Changing an antibody Fv against the anti-sigma F factor antagonist

The target was the anti-sigma F factor antagonist: MKIEFQKKSSALIVKIQGEIDHHCAAIIREKIEKEYQKSDTKNLVFDFEFVTFMDSSGIGMVIGRYKNVLAYGGKTAVVNANEKVSKIFQMAGMQKIIPQYQSVAEALQQMGGVKNAV

The starting Fv, numbered sequentially along its heavy (H:) and light (L:) chains, was: VH: QVQLQQSGAELVKPGASVKISCKASGYDFKFDLMNWVKQRPGKGLEWIGQILPLTGNINYNGKFKGKATLTADKSSSTAYMQFSSLTSEDSAVYFCAREEYDGGLAMDYWGQGTTLTVSS VL: DIQMTQTTSSLSASLGDRVSISCRASQDISNELNWYQQKPDGTVKLLIHYASSLQSGVPSRFSGSGFGTDYSLTITNLEQEDIATYFCQQNFQLPLTFGAGTKLEIK

Backbone model:
Amino acid sequence: MKIEFQKKSSALIVKIQGEIDHHCAAIIREKIEKEYQKSDTKNLVFDFEFVTFMDSSGIGMVIGRYKNVLAYGGKTAVVNANEKVSKIFQMAGMQKIIPQYQSVAEALQQMGGVKNAV
Amino acid sequence: QVQLQQSGAELVKPGASVKISCKASGYDFKFDLMNWVKQRPGKGLEWIGQILPLTGNINYNGKFKGKATLTADKSSSTAYMQFSSLTSEDSAVYFCAREEYDGGLAMDYWGQGTTLTVSS
Amino acid sequence: DIQMTQTTSSLSASLGDRVSISCRASQDISNELNWYQQKPDGTVKLLIHYASSLQSGVPSRFSGSGFGTDYSLTITNLEQEDIATYFCQQNFQLPLTFGAGTKLEIK
Repeated sequence: MKIEFQKKSSALIVKIQGEIDHHCAAIIREKIEKEYQKSDTKNLVFDFEFVTFMDSSGIGMVIGRYKNVLAYGGKTAVVNANEKVSKIFQMAGMQKIIPQYQSVAEALQQMGGVKNAV
Repeated sequence: QVQLQQSGAELVKPGASVKISCKASGYDFKFDLMNWVKQRPGKGLEWIGQILPLTGNINYNGKFKGKATLTADKSSSTAYMQFSSLTSEDSAVYFCAREEYDGGLAMDYWGQGTTLTVSS
Repeated sequence: DIQMTQTTSSLSASLGDRVSISCRASQDISNELNWYQQKPDGTVKLLIHYASSLQSGVPSRFSGSGFGTDYSLTITNLEQEDIATYFCQQNFQLPLTFGAGTKLEIK
């Protein structure tokens, strides 16, 4: 499992490669928390292009980052998930709060405007 | 510290409905799963289902689908389980239990239990 | 559904003893196994998650081990407060399922 970070348009892009199981989810959590604090960004984008497997611990890791990002007024998105990972995400009901997009560029475009919640 | 406070014991007749509550405190209620578990003497523990209050997503044990209805009220940090068409086989102690979604994925805090007695 | 089997329904031991409680899953559950303690007053407490990870605040005399289908809970240096029923539970797939429990008594 590999994890890479990129800063773009006030978002932290998190690219994960491999399987997201219980052990990897804990490592990913710690690395994202460190990088998010240091990057001075508001938004977070998970790039799942090379994620081959995800279980419920991976969903929990994503929810935990969503909670943290929301506390700073930021948005969270997922991009490039394969069909299996996307189904797991949708079966957990995550599409209601964390949108999925087909690319990082699309996600950044959709996150670029601030919308007032009513 | 995390606490789950359940509503009091219920004595009801067959065919009635009952709604059991579980009030959470000490954590952000909407971000973690709330599980419900049935315990009958000699039958062990049975998982009824779970709800994520953030999204309203529910997973039921198929054995209890159509029998139990799970809901959550985010504003009061309270989860509910409603039973309908009660029979004597529904007499049991019922627990709510929090499952921290980001973490260990285990029922780490349990309510005190609610005794339901269905008698004619 | 995954069946969880605890073959020992009760056991009796002395203060200071070491005991092990076994749990078998009907299929490989990839260490997604939890252990719970239920005291005689009915209160339930998580001891071990993910087969071997000790929950915060649980004494180190409790430990979990195993893999695949076979898991165990070990309690060393038994104390009076360890009188309880111990349940294993799998979190690998829905529906979540429990073992029938092992009642521990101290003579």

Every structure and binding effect described here was predicted by computation, and none was measured.

The first variant combined H:leucine 52 to isoleucine, H:leucine 54 to lysine and H:threonine 55 to serine in CDR-H2 with H:aspartate 102 to glutamate in CDR-H3. It badly underperformed the starting design in silico, so that design remained the parent. No reliable pose emerged. In the parent, H:Leu54 lay against target Ile97, and H:Asp102 formed salt bridges with target Arg29 and Arg65. A charge beside isoleucine or a longer acid may have fitted poorly, but the changes could not be separated.

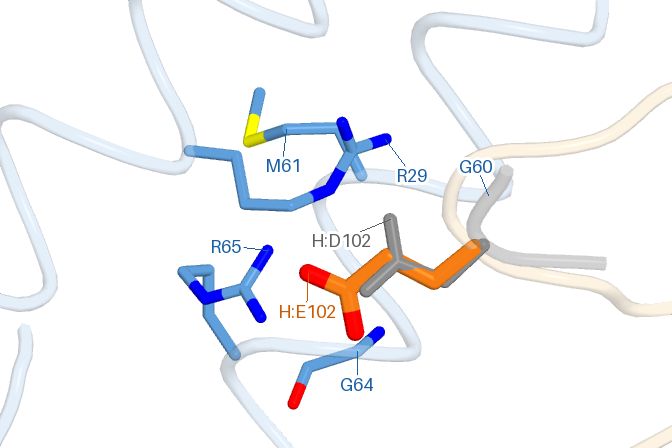
H:aspartate 102 to glutamate, overlaid on the parent's pose, with the old side chain gray, the new one orange, and target Arg29, Gly60, Gly64 and Arg65 blue. The close-ups each come from a single predicted structure, whose polar contacts are dashed; only those that persist from model to model count as bonds in the text.

Changing H:glycine 104 to asparagine in CDR-H3 gave an expected stronger binder, which became the parent. Both residues only grazed target His22, but L:Glu32 in CDR-L1 now packed against that histidine and hydrogen-bonded to it. The benefit may therefore have been indirect.

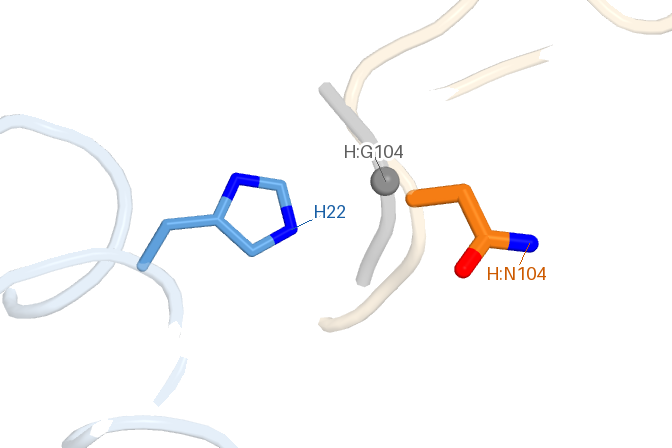
H:glycine 104 to asparagine, beside target His22.

Next came H:aspartate 28 to threonine in CDR-H1, which underperformed by a wide margin in silico. Either side chain made only marginal contact with target Lys67, and the hydrogen bond from L:Glu32 to target His22 disappeared. Removing a negative charge near a lysine may have cost some attraction, though the local contacts hardly explained so large a drop.

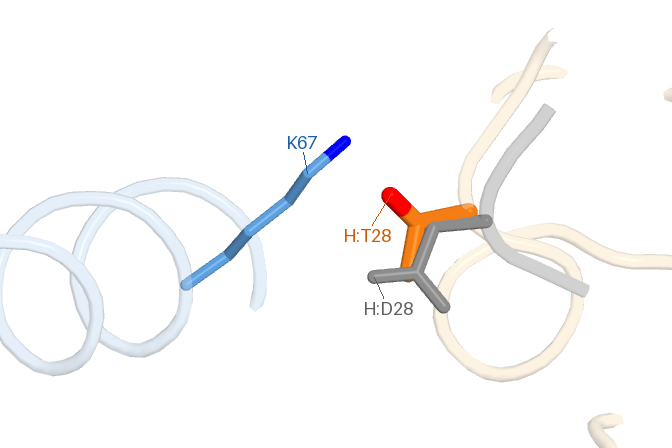
H:aspartate 28 to threonine, near target Lys67.

One variant joined H:leucine 54 to arginine and H:asparagine 57 to phenylalanine in CDR-H2, H:leucine 105 to glycine in CDR-H3, and L:tyrosine 50 to methionine in CDR-L2. It was expected to bind far more weakly than the parent, and its placement was uncertain. All the original residues had touched the target: H:Leu54 at Ile97, H:Asn57 at Ala92, H:Leu105 at His22 and Ser57, and L:Tyr50 at His22. Disturbing so much packing at once was plausibly the trouble.

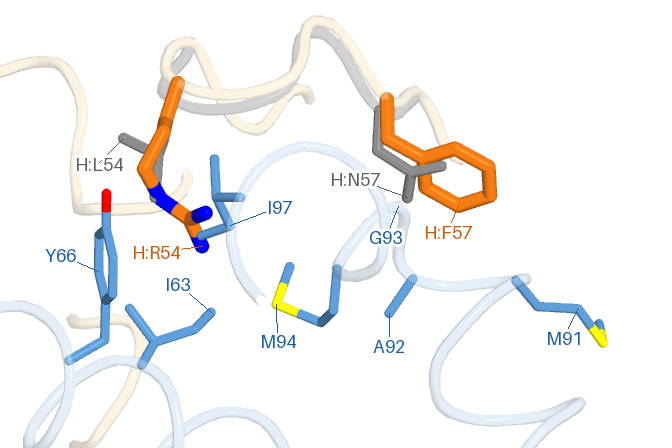
H:asparagine 57 to phenylalanine and H:leucine 54 to arginine, overlaid on the parent's pose, near target Ala92, Gly93 and Ile97.

Another variant joined H:lysine 30 to glutamine in CDR-H1, H:glutamate 100 to aspartate and H:leucine 105 to glutamine in CDR-H3, and L:asparagine 31 to aspartate in CDR-L1. It outperformed the parent in silico, and all four changes were carried forward. Of these positions, only H:105 consistently met the target, where glutamine kept leucine's contacts with His22 and Ser57. Elsewhere, H:Asp28 settled against target Lys67 and H:Phe31 against target Ile63, while L:Glu32 lost its hydrogen bond to target His22. Glutamine may have suited its polar neighbours, and a more negative binder the nearby basic residues, but no single change could take the credit.

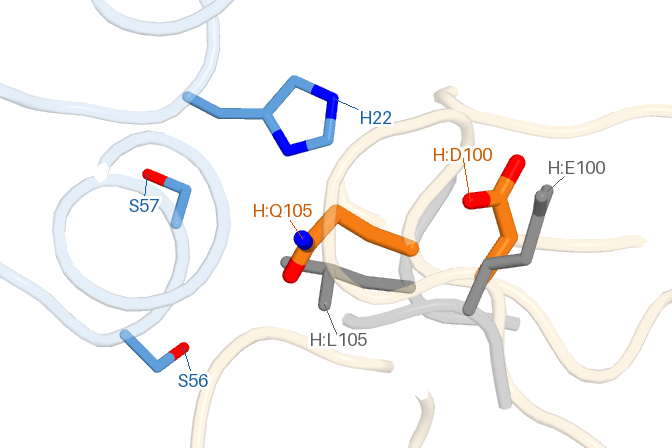
H:leucine 105 to glutamine and H:glutamate 100 to aspartate, with target His22, Ser56 and Ser57.

With H:tyrosine 101 to phenylalanine in CDR-H3, predicted binding was about the same, and the parent kept its tyrosine. Both rings covered target Ser56, Ile59, Gly60 and Ile63, suggesting that the hydroxyl added little on this helix. New contacts from H:Leu54 to target Ile63 and from H:Thr55 to the backbone of target Ala92 brought no clear advantage.

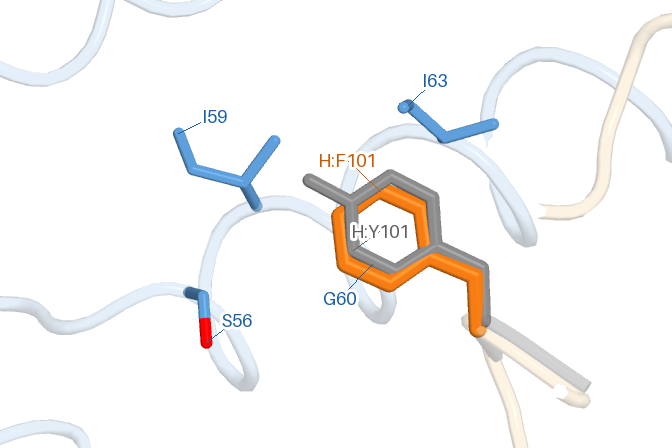
H:tyrosine 101 to phenylalanine, with target Ser56, Ile59, Gly60 and Ile63.

The change of H:glutamate 99 to isoleucine, at the start of CDR-H3, outperformed the parent in silico and was kept. Neither residue had a lasting contact with the target. However, H:Gln105 gained a hydrogen bond to target Ser56, and L:Glu32 regained its bond to target His22. Replacing a charge with a branched hydrophobic side chain may have helped position the loop and its neighbours.

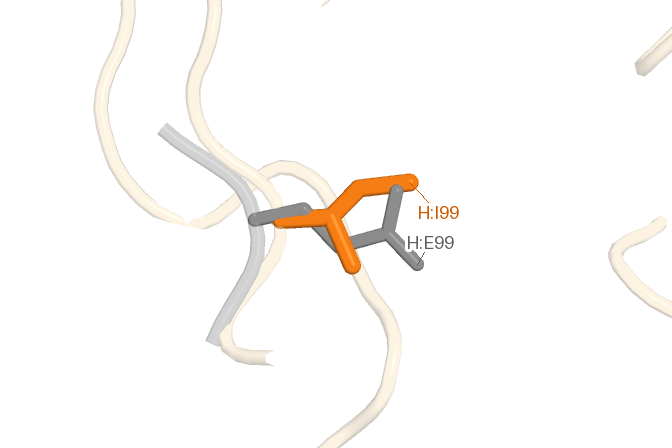
H:glutamate 99 to isoleucine, with no target residue close enough to show.

The following variant carried H:leucine 52 to serine and H:leucine 54 to threonine in CDR-H2, H:aspartate 102 to serine in CDR-H3, and L:tyrosine 50 to arginine in CDR-L2. It fell far behind the parent in silico and yielded no trustworthy complex. The parent's H:Asp102 had rested on target Gly60 and Gly64 while pairing with Arg29 and Arg65, and neutral serine could not supply those salt bridges. Poorer packing at target Ile97 or His22 may also have contributed.

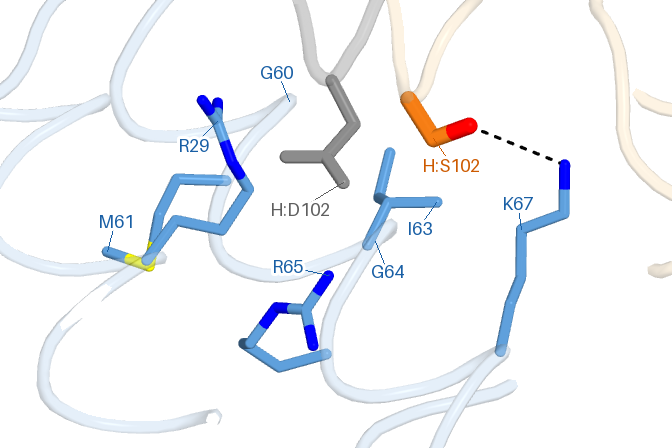
H:aspartate 102 to serine, among target Arg29, Gly60, Gly64 and Arg65.

Changing H:threonine 55 to tyrosine in CDR-H2 was expected to make a much weaker binder. Threonine had nestled against target Gly93 and Ile97, with a backbone hydrogen bond to Lys96. The variant could not be placed with confidence, perhaps because this corner had too little room for a large ring.

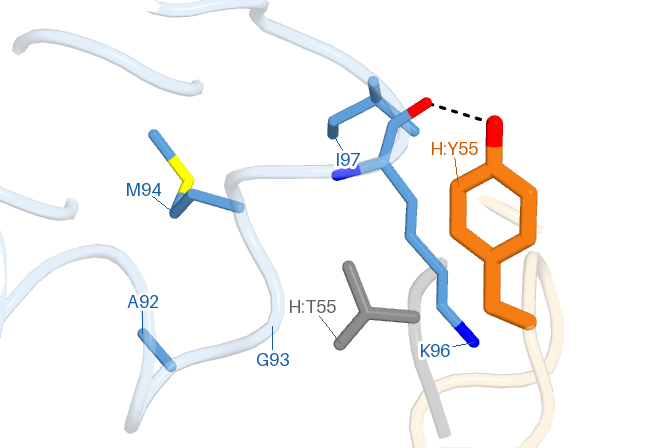
H:threonine 55 to tyrosine, near target Gly93, Lys96 and Ile97.

In CDR-H1, H:phenylalanine 31 to tyrosine came out roughly level with the parent in silico and was not adopted. The ring still lay against target Tyr66 and Lys67 but lost Ile63, while H:Asp28 gained a salt bridge to target Lys67. The loss and gain may have offset each other.

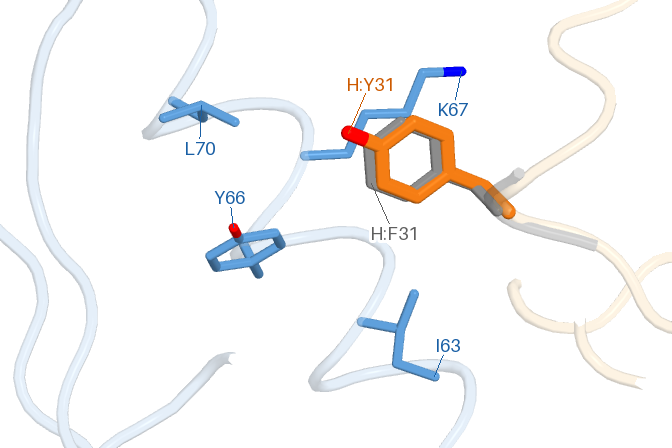
H:phenylalanine 31 to tyrosine, with target Ile63, Tyr66 and Lys67.

Back in CDR-H2, H:threonine 55 to isoleucine left expected binding essentially unchanged, and the parent stood. Isoleucine touched target Gly93, Lys96 and Ile97, although the backbone hydrogen bond was no longer seen, and H:Asp28 again paired with target Lys67. Threonine and isoleucine both branch close to the backbone, so the contrast with tyrosine suggested that shape mattered more here than polarity.

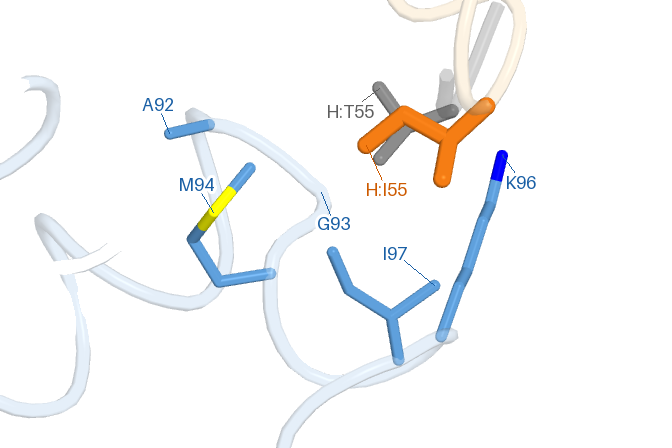
H:threonine 55 to isoleucine, near target Gly93, Lys96 and Ile97.

The variant with H:tyrosine 101 to asparagine in CDR-H3 underperformed severely in silico. Where the ring had spanned target Ile59, Gly60 and Ile63, asparagine reached only Gly60. Its neighbour H:Asp102 lost contact with target Gly60 and came near the like charge of Glu33. The packing of H:Asp28 on target Lys67 and the hydrogen bond from H:Gln105 to target Ser56 also vanished. Since phenylalanine had been tolerated, the ring seemed to be what counted. Glycine leaves an open patch on a helix, which a flat ring can cover while reaching the hydrophobic residues around it.

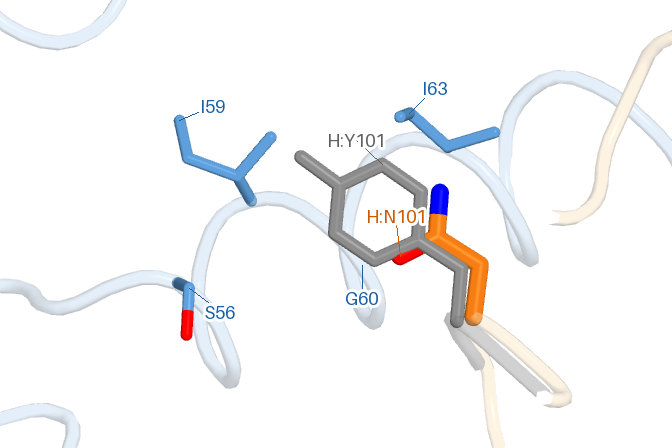
H:tyrosine 101 to asparagine, with target Ser56, Ile59, Gly60 and Ile63.

Changing L:serine 53 to threonine in CDR-L2 made no appreciable difference to predicted binding, so serine stayed. Neither residue engaged the target steadily, and the extra methyl group apparently had little to act on.

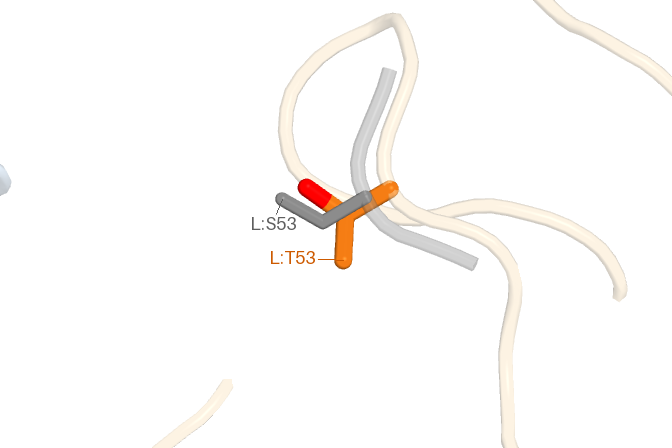
L:serine 53 to threonine, with no target residue near enough to draw.

With H:glycine 103 to glutamate in CDR-H3, the Fv was expected to be a weaker binder than the parent. Both residues merely brushed target His22 and Arg29, so the contacts left the decline unexplained. The loop may have relied on glycine's backbone freedom, or been disturbed by another acid beside H:Asp102.

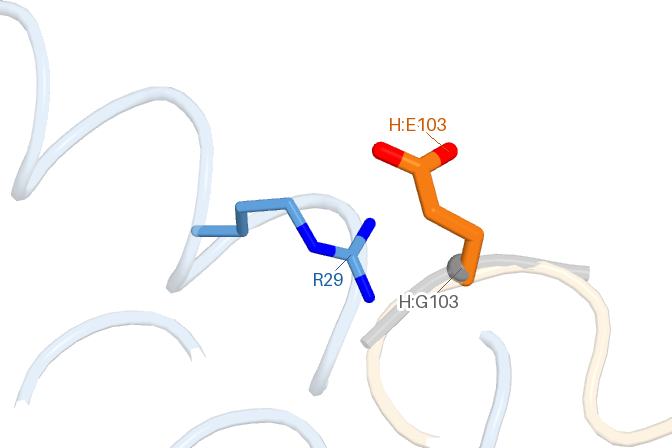
H:glycine 103 to glutamate, near target Arg29.

Changing H:phenylalanine 31 to methionine in CDR-H1 produced a variant that underperformed in silico. Methionine kept contact with target Lys67 but lost Ile63 and Tyr66, and a new salt bridge from H:Asp28 to target Lys67 evidently did not compensate. Tyrosine at this position had retained target Tyr66 and held level, which pointed to the value of an aromatic ring.

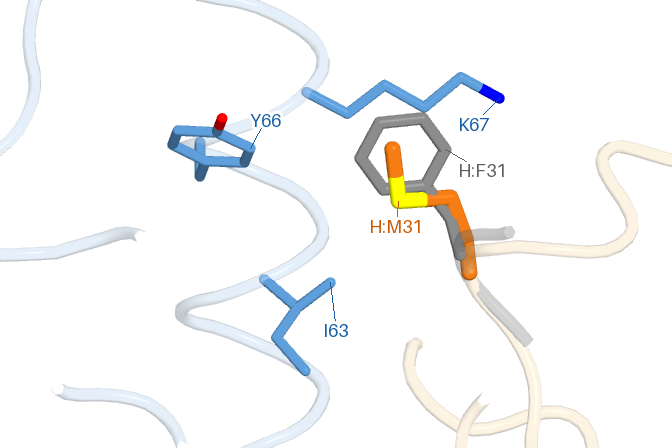
H:phenylalanine 31 to methionine, with target Ile63, Tyr66 and Lys67.

The best design overall carried H:Gln30, H:Ile99, H:Asp100, H:Asn104, H:Gln105 and L:Asp31. It far outperformed the starting Fv in silico, and its interface was predicted with confidence. Its sequence was: VH: QVQLQQSGAELVKPGASVKISCKASGYDFQFDLMNWVKQRPGKGLEWIGQILPLTGNINYNGKFKGKATLTADKSSSTAYMQFSSLTSEDSAVYFCARIDYDGNQAMDYWGQGTTLTVSS VL: DIQMTQTTSSLSASLGDRVSISCRASQDISDELNWYQQKPDGTVKLLIHYASSLQSGVPSRFSGSGFGTDYSLTITNLEQEDIATYFCQQNFQLPLTFGAGTKLEIK

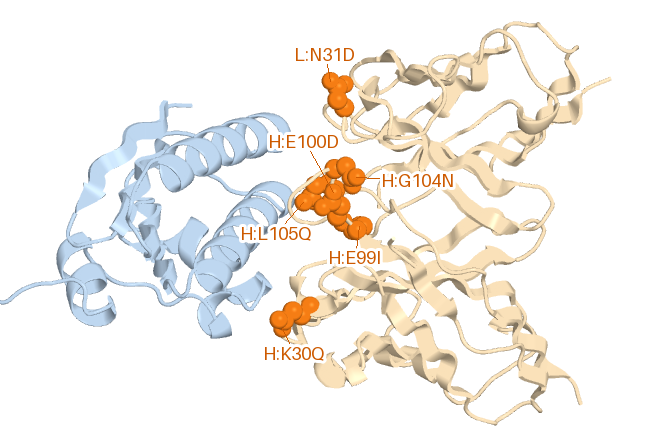
The whole final complex, with the target pale blue, the binder pale orange and the side chains that differ from the start as orange spheres.

Against this target, the predictions favored aromatic rings along the helix bearing Gly60 and Gly64. Either tyrosine or phenylalanine served at H:101, over target Ile59, Gly60 and Ile63, and at H:31, against target Tyr66 and Lys67. They also favored acids facing basic residues, with H:Asp28 near target Lys67 and H:Asp102 between target Arg29 and Arg65, although the latter was never changed alone.

At target Ile97, the favored arrangement had hydrophobic H:Leu54 and a compact, branched threonine or isoleucine at H:55. Around target His22, Ser56 and Ser57, it had hydrogen bonds from H:Gln105 and L:Glu32 and packing from L:Tyr50, apparently helped indirectly by H:Ile99 and H:Asn104. The predictions argued against giving up either central ring, putting a bulky ring at H:55, removing the acid at H:28, or placing glutamate at H:103. Variants that replaced several contacting residues at once also fared poorly.